Designing an antibody Fv against thioredoxin

The target is thioredoxin: MAILHITKENFEKEVLQSKEPVVVDFWASWCGPCKALAPILEEVDAELAGTVKVAKINIDEEEELAAQFRVMSIPTLLLFKNGEVVNKSVGLAPKEEVVAFAKF

The starting antibody Fv is: VH: QVQLVQSGAEVKKPGASVKVSCKAFGYLFEAYNIHWVRQAPGQGLEWVGWIDPDNGDTNYAQKFQGRVTMTRDTSISTAYMELSRLRSDDTAVYYCARLNQYHRPLDIWGQGTMVTVSS VL: DIQMTQSPSSVSASVGDRVTIACRASESVSSLLNWYQQRPGKAPQLLIYAASRLASGVPSRFSGSGSGTDFTLTINSLQPEDFATYYCQQSYSGPLTFGGGTKLEIK

Predicted structure:
Amino acid sequence: MAILHITKENFEKEVLQSKEPVVVDFWASWCGPCKALAPILEEVDAELAGTVKVAKINIDEEEELAAQFRVMSIPTLLLFKNGEVVNKSVGLAPKEEVVAFAKF
Amino acid sequence: QVQLVQSGAEVKKPGASVKVSCKAFGYLFEAYNIHWVRQAPGQGLEWVGWIDPDNGDTNYAQKFQGRVTMTRDTSISTAYMELSRLRSDDTAVYYCARLNQYHRPLDIWGQGTMVTVSS
Amino acid sequence: DIQMTQSPSSVSASVGDRVTIACRASESVSSLLNWYQQRPGKAPQLLIYAASRLASGVPSRFSGSGSGTDFTLTINSLQPEDFATYYCQQSYSGPLTFGGGTKLEIK
């Protein structure tokens, strides 16, 4: 399952209504640490396929979603379970920490 | 399993203070503001204020400014509302409720805490 | 402060009826209007958010509509468990404000 690209049109269906936990990365193309996190998220997505979904929200394209979740710095990861935010991580982290975050 | 559980009923005399607790389960406590809403017997709902549990910021309705203090302890996922200099017209059920930033509803409510102020 | 006015204040209806409750804001709240159901002796529960979106677990016989200042809650086929008080509430600006409530009673 490839990393999902989330917009306001599919956020409810793909994130809030997901049966699996969803790791959501708030990012932007100008953000150096976000670019460093991207390959780590590809590895996490592959490792946790079938148990955790990985999704991304481009904050420049989805300003309202970023504001709704009070994303004040990037990268920010939110973990959603059953439509609820259950974990948050700000900044670049190594793969092992992201895997632990996703399994929280 | 997401829920807010409040402390038990209180009976107070005029001039006293009351502190109501609201413990959160099943979600990241810091991620959502907690609002307090009261309801006098037979009456409607009245907003008291909110607390942001991440940083402790608060906002109180003008009517309660100077008499209400909202705090939290993130280590036990608990919000508190303290109301001082109680009057008989403070008799009400006090609810905590979670604000969901996604479209801003109060989507989870505690069971309510009855505070009775005998005159 | 944005004032919320509900009408009617009470309504008597029979099981199976369609019931409509109105809520008016003193100024535009865009679509940031919520509806709550409160059964006697219980806490309010979220019914509808963003004017028209059903909260999780809410039966499809409930619907909401409107934007700006005028909003409507509709119950299409009233069931015994629907007899409760209903409140609208705006989340557009602080302080949050509620309508005065509409008590729905069985005829």

The site spans two neighboring surfaces of the target. Its helices present a largely hydrophobic patch around Phe11 and Leu16, bordered by Glu12 and Gln68, with Arg70 on an adjoining loop. Beside them, a strand runs from Glu84 to Lys88. The antibody's heavy chain makes most of the starting contacts, while light-chain Tyr49 and Arg53 reach the target's Glu12.

All structures and binding outcomes here are computed predictions, untested by experiment. Residues are numbered sequentially along each chain, and each candidate is built on the current lead, the best design so far.

1. Heavy-chain Y27R/A31K is compared with the starting design, and its predicted binding is far worse. In CDR-H1, Tyr27 only grazes the target's strand, while Ala31 rests against the target's Val85. With a long, positive side chain at both positions, no reliable binding pose emerges. Either substitution could be responsible.

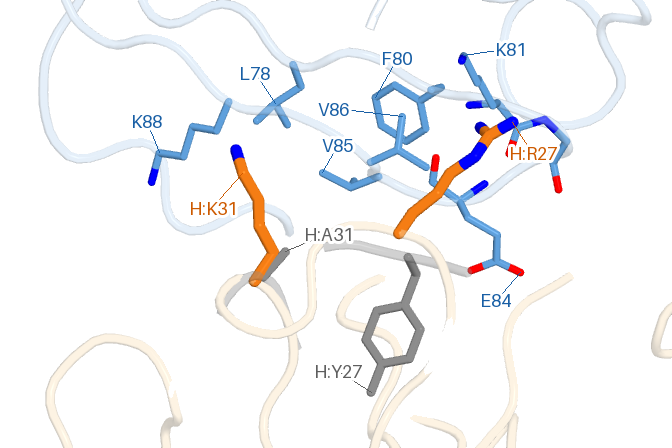
Heavy-chain Y27R/A31K is overlaid on the earlier pose near target Glu84, Val85 and Val86, with old side chains gray, new ones orange and target residues blue. Dashes in these pictures mark polar contacts in a single prediction; only those that persist from model to model count as bonds in the text.

2. I'd call heavy-chain L28H/Q101L a big loser for predicted binding. Leu28 in CDR-H1 forms a backbone-to-backbone hydrogen bond with target Val85 and lies along the strand as far as Lys88. Gln101 in CDR-H3 leans on target Gln68. The candidate cannot be placed with confidence. Polar histidine may be a poor stand-in for leucine, though the paired substitution clouds that reading.

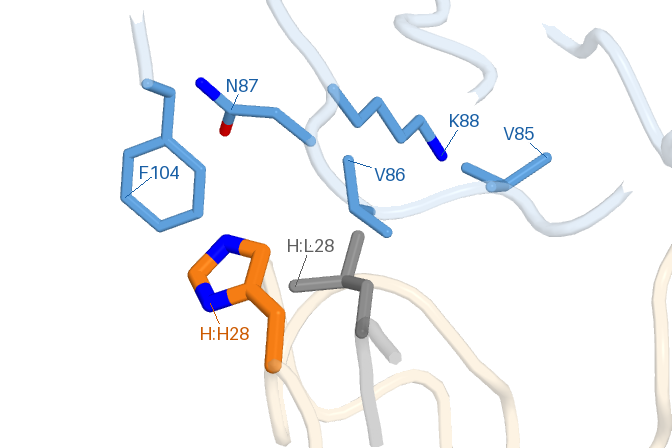
Heavy-chain L28H is shown with target Val85, Val86, Asn87 and Lys88.

3. With heavy-chain Y102K/H103T, the antibody is expected to bind much less tightly. Tyr102 in CDR-H3 covers the target's Phe11 and Leu16, whereas its neighbor His103 has no stable contact. No convincing complex forms, plausibly because a charged lysine replaces an aromatic ring on a hydrophobic patch.

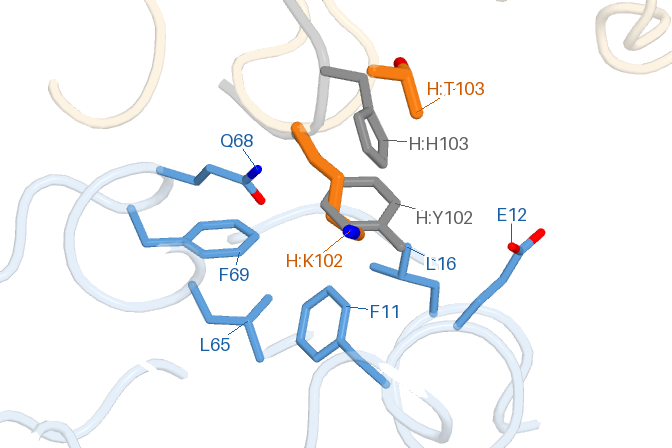
Heavy-chain Y102K/H103T appears beside target Phe11, Glu12 and Leu16.

4. What heavy-chain A31E/R104G does to predicted binding is reduce it sharply. Ala31, which touches target Val85, becomes larger and acidic. Arg104 has no lasting target contact, but glycine there could loosen CDR-H3. The resulting pose is too uncertain to separate these possibilities.

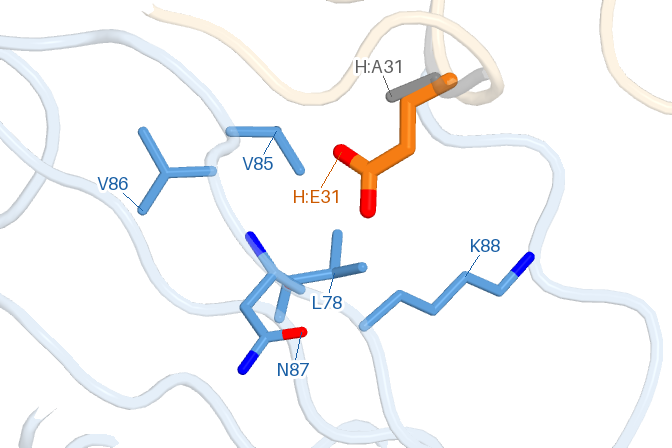
Heavy-chain A31E is overlaid on the earlier pose near target Val85 and Lys88.

5. The modelled interaction between the target and the heavy-chain Y27E/A31V candidate suffers badly. Again there is no dependable pose. Lysine, glutamate and valine have now all fared poorly in place of Ala31, suggesting limited room against target Val85, although each comes with a second substitution.

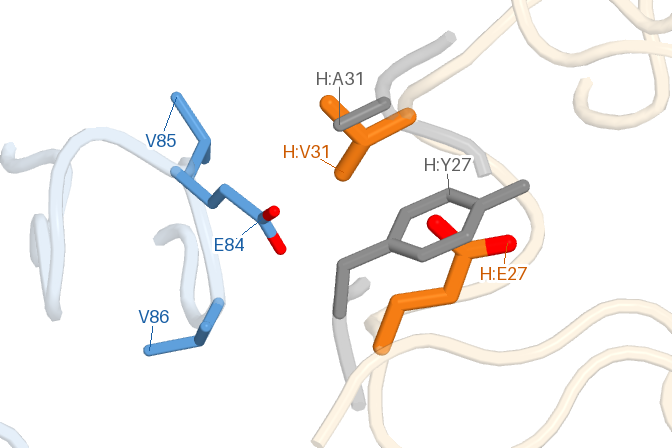
Heavy-chain Y27E/A31V is shown with target Glu84, Val85 and Val86.

6. For heavy-chain H103R/P105A, the prediction is favorable. Neither original CDR-H3 residue holds a steady target contact, and Ala105 makes none either. The longer, positive Arg103, however, forms a salt bridge with target Glu12. Heavy-chain Tyr102 also gains packing against target Leu65 and Gln68, and heavy-chain Ala31 gains a backbone hydrogen bond to target Arg70. The new charge pair may help, as may a loop relaxed by losing proline. This candidate becomes the current lead.

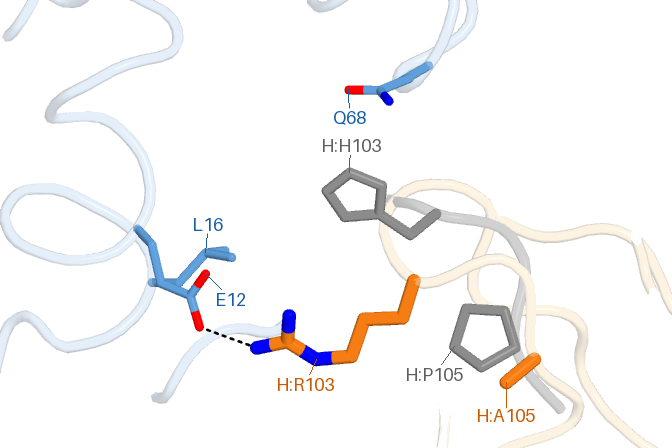
Heavy-chain H103R/P105A appears with target Glu12, Leu16 and Gln68.

7. Heavy-chain Y102S/R103N is weighed against the current lead, and its predicted binding is far worse. In the lead, Tyr102 nestles among target Phe11, Leu16, Leu65, Gln68 and Phe69, and Arg103 pairs with target Glu12. Serine lacks the ring and asparagine lacks the charge, which probably explains why no reliable pose remains.

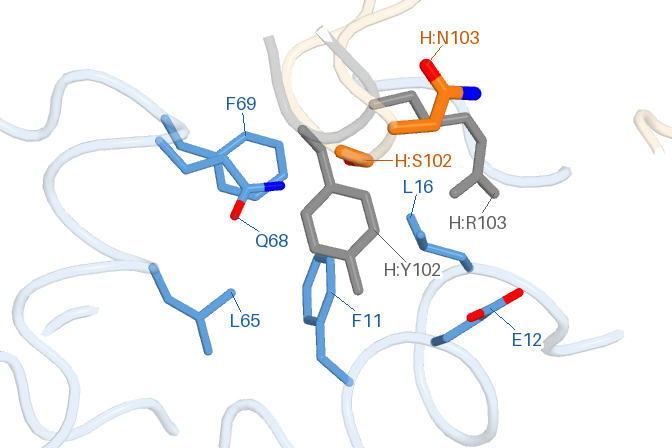
Heavy-chain Y102S/R103N is shown with target Phe11, Glu12, Leu16 and Leu65.

8. I'd call heavy-chain Q101L/Y102F a major loss for predicted binding. Leu101 packs against target Gln68 and Arg70, which glutamine only brushes in the lead. Phe102 keeps the hydrophobic contacts but loses target Gln68, while light-chain Tyr49 gains a hydrogen bond to target Glu12. The missing hydroxyl or the new leucine may matter, but these contacts do not explain so large a drop.

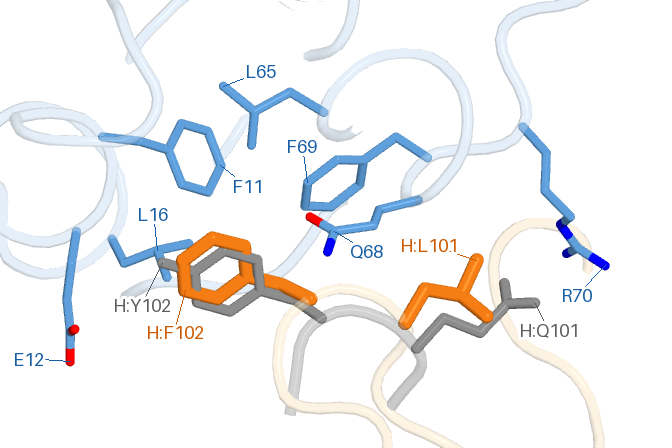
Heavy-chain Q101L/Y102F appears with target Phe11, Leu16, Gln68, Phe69 and Arg70.

9. With heavy-chain G26N/P53D, the antibody is expected to bind less tightly. Position 26 in CDR-H1 skims target Val86 before and after, and position 53 in CDR-H2 has no steady contact either way. Heavy-chain Tyr32 gains a backbone hydrogen bond to target Arg70, while heavy-chain Tyr102 loses target Gln68. Glycine and proline both shape loops, so the cost may lie in backbone geometry.

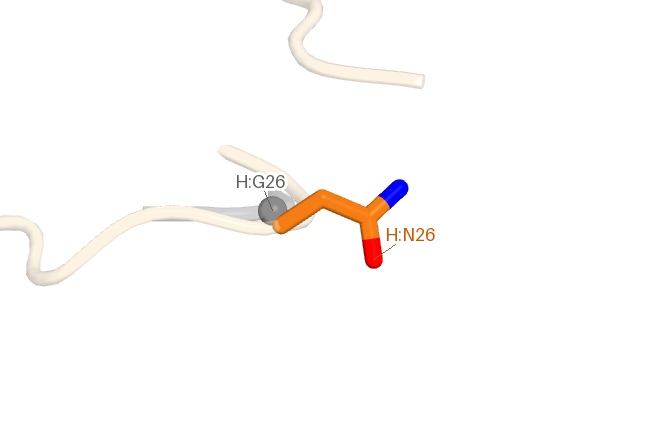
Heavy-chain G26N is shown, with no target residue near enough to draw.

10. The predicted effect of heavy-chain E30D/D54Y is to weaken binding greatly. Glu30 in CDR-H1 hydrogen-bonds through its backbone to target Arg70, and Asp54 in CDR-H2 just reaches target Lys88. The candidate finds no trustworthy pose. Trading an acid for a bulky ring near a lysine is one possible cause.

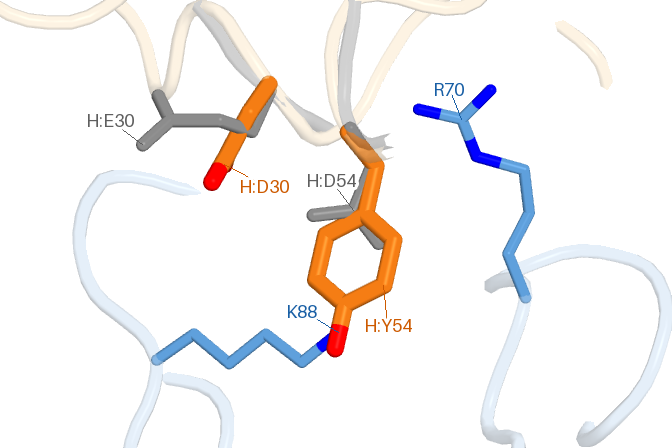
Heavy-chain E30D/D54Y is overlaid on the earlier pose near target Arg70 and Lys88.

11. When heavy-chain D54E is paired with light-chain P95S, the modelled interaction benefits. Glutamate is one carbon longer than aspartate, and the glancing contact with target Lys88 becomes a salt bridge. Light-chain position 95, in CDR-L3, has no steady contact before or after, so the bridge is the likelier explanation. Heavy-chain Tyr102 loses target Gln68 here too, suggesting that contact is dispensable. Both substitutions join the current lead.

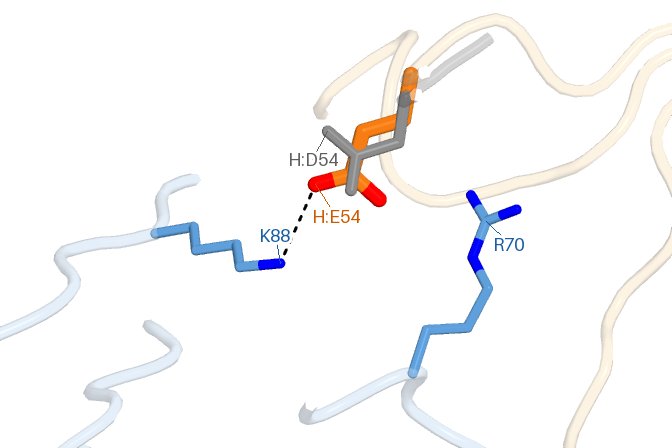
Heavy-chain D54E is shown with target Arg70 and Lys88.

12. For heavy-chain A31E/Y102W, the prediction is strongly unfavorable. Glu31 keeps alanine's contacts with target Val85 and Arg70 and adds a salt bridge to Lys88. Trp102 stays on the hydrophobic patch but exchanges target Phe69 for Glu12. Heavy-chain Gln101 gains packing and a hydrogen bond with target Gln68, while heavy-chain Glu30 loses its bond to target Arg70. The contacts alone do not account for the result, though the larger side chains may strain the fit.

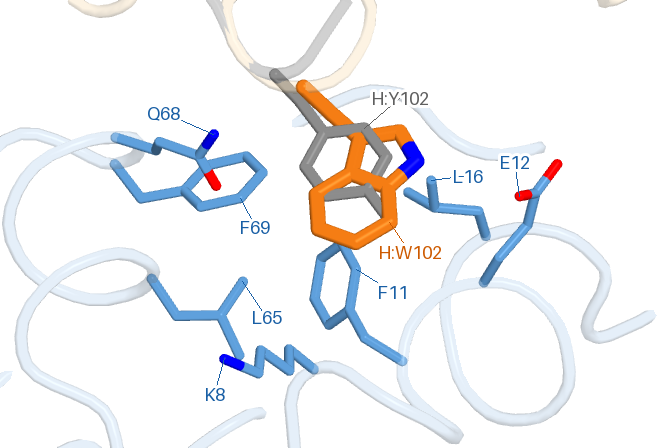
Heavy-chain Y102W appears among target Phe11, Glu12, Leu16, Leu65 and Phe69.

13. Heavy-chain N33D/Q101P is set against the current lead, and its predicted binding is better. In CDR-H1, the hydrogen bond from Asn33 to target Arg70 becomes a salt bridge from Asp33, adding charge without bulk. At heavy-chain position 101, packing shifts from target Arg70 to Phe69, and proline may also stiffen CDR-H3. Either could contribute, and both are carried forward.

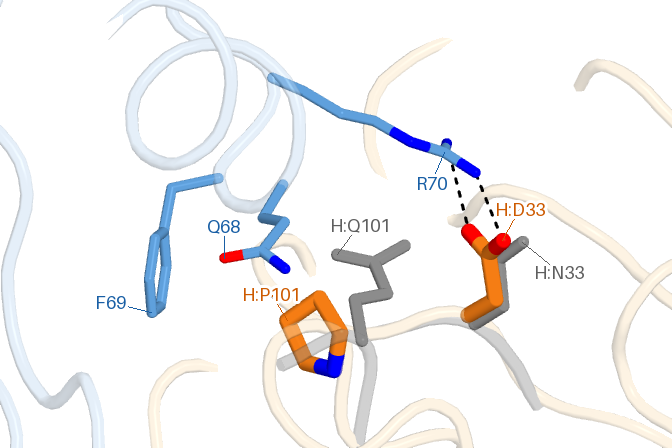
Heavy-chain N33D/Q101P is shown with target Gln68, Phe69 and Arg70.

14. I'd call heavy-chain L28H/Y102E a severe setback for predicted binding. Leu28 lines the target's strand, and Tyr102 sits against target Phe11, Leu16 and Leu65. No credible pose survives, probably because the substitutions bring polarity or charge to both packing surfaces at once.

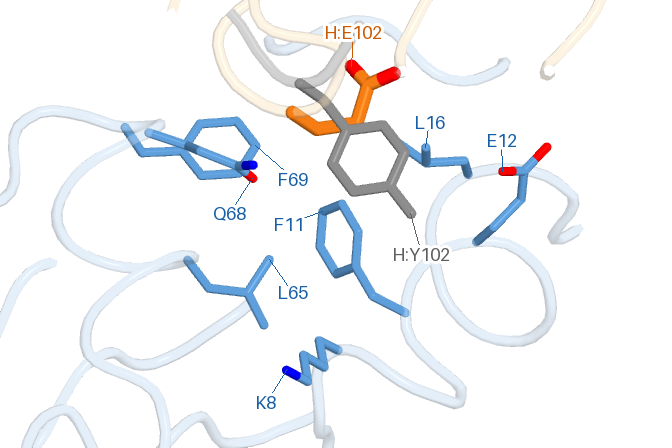
Heavy-chain Y102E appears with target Phe11, Glu12, Leu16 and Leu65.

15. With heavy-chain G26Y/L28F, the antibody is expected to bind far less tightly. Tyr26 loses glycine's faint touch on target Val86. Phe28 retains leucine's backbone hydrogen bond and strand contacts, and heavy-chain Asp52 gains packing against target Arg70. Such similar contacts leave the drop unexplained, although the added rings might distort CDR-H1.

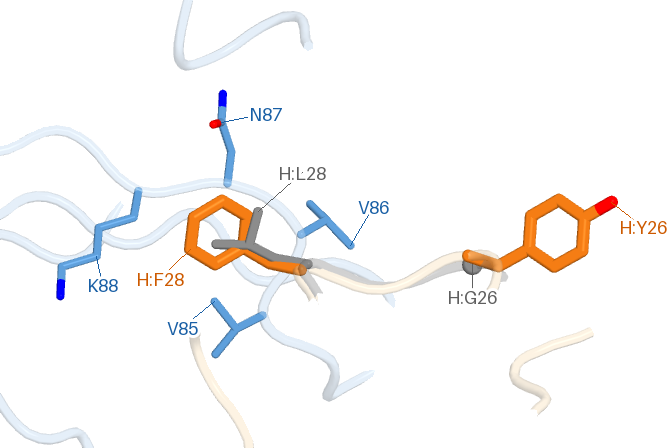
Heavy-chain G26Y/L28F is shown with target Val85, Val86, Asn87 and Lys88.

The best design is candidate 13, which carries heavy-chain N33D/D54E/Q101P/H103R/P105A and light-chain P95S. Its predicted binding is far better than the starting design's, and its interface is modelled with confidence.

Its sequence is: VH: QVQLVQSGAEVKKPGASVKVSCKAFGYLFEAYDIHWVRQAPGQGLEWVGWIDPENGDTNYAQKFQGRVTMTRDTSISTAYMELSRLRSDDTAVYYCARLNPYRRALDIWGQGTMVTVSS VL: DIQMTQSPSSVSASVGDRVTIACRASESVSSLLNWYQQRPGKAPQLLIYAASRLASGVPSRFSGSGSGTDFTLTINSLQPEDFATYYCQQSYSGSLTFGGGTKLEIK

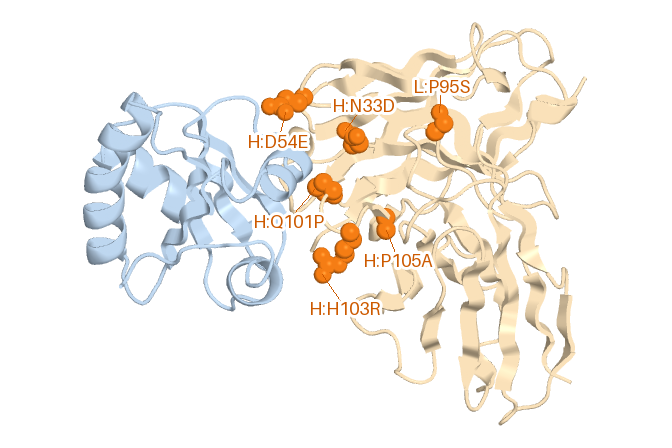
The final complex shows the target in pale blue and the antibody in pale orange, with side chains changed from the start as orange spheres.

On this thioredoxin site, the predictions favor packing on both the strand and the helices. Heavy-chain Leu28 lies along the strand and bonds to the backbone of target Val85, supported by heavy-chain Tyr32 and a small Ala31. On the helices, heavy-chain Tyr102 covers target Phe11, Leu16 and Leu65, with heavy-chain Pro101 against target Phe69.

Around that packing, they favor complementary charges with enough reach. Heavy-chain Asp33 and Asp52 pair with target Arg70, heavy-chain Glu54 with target Lys88, and heavy-chain Arg98 with target Glu84. The case for heavy-chain Arg103 is less certain, since its bridge to target Glu12 is not among the final contacts.

The predictions argue against enlarging heavy-chain Ala31 or replacing heavy-chain Leu28 or Tyr102, even with other hydrophobic or aromatic residues. Every candidate that does so fares far worse, although substitutions always come in pairs, so none is tested alone.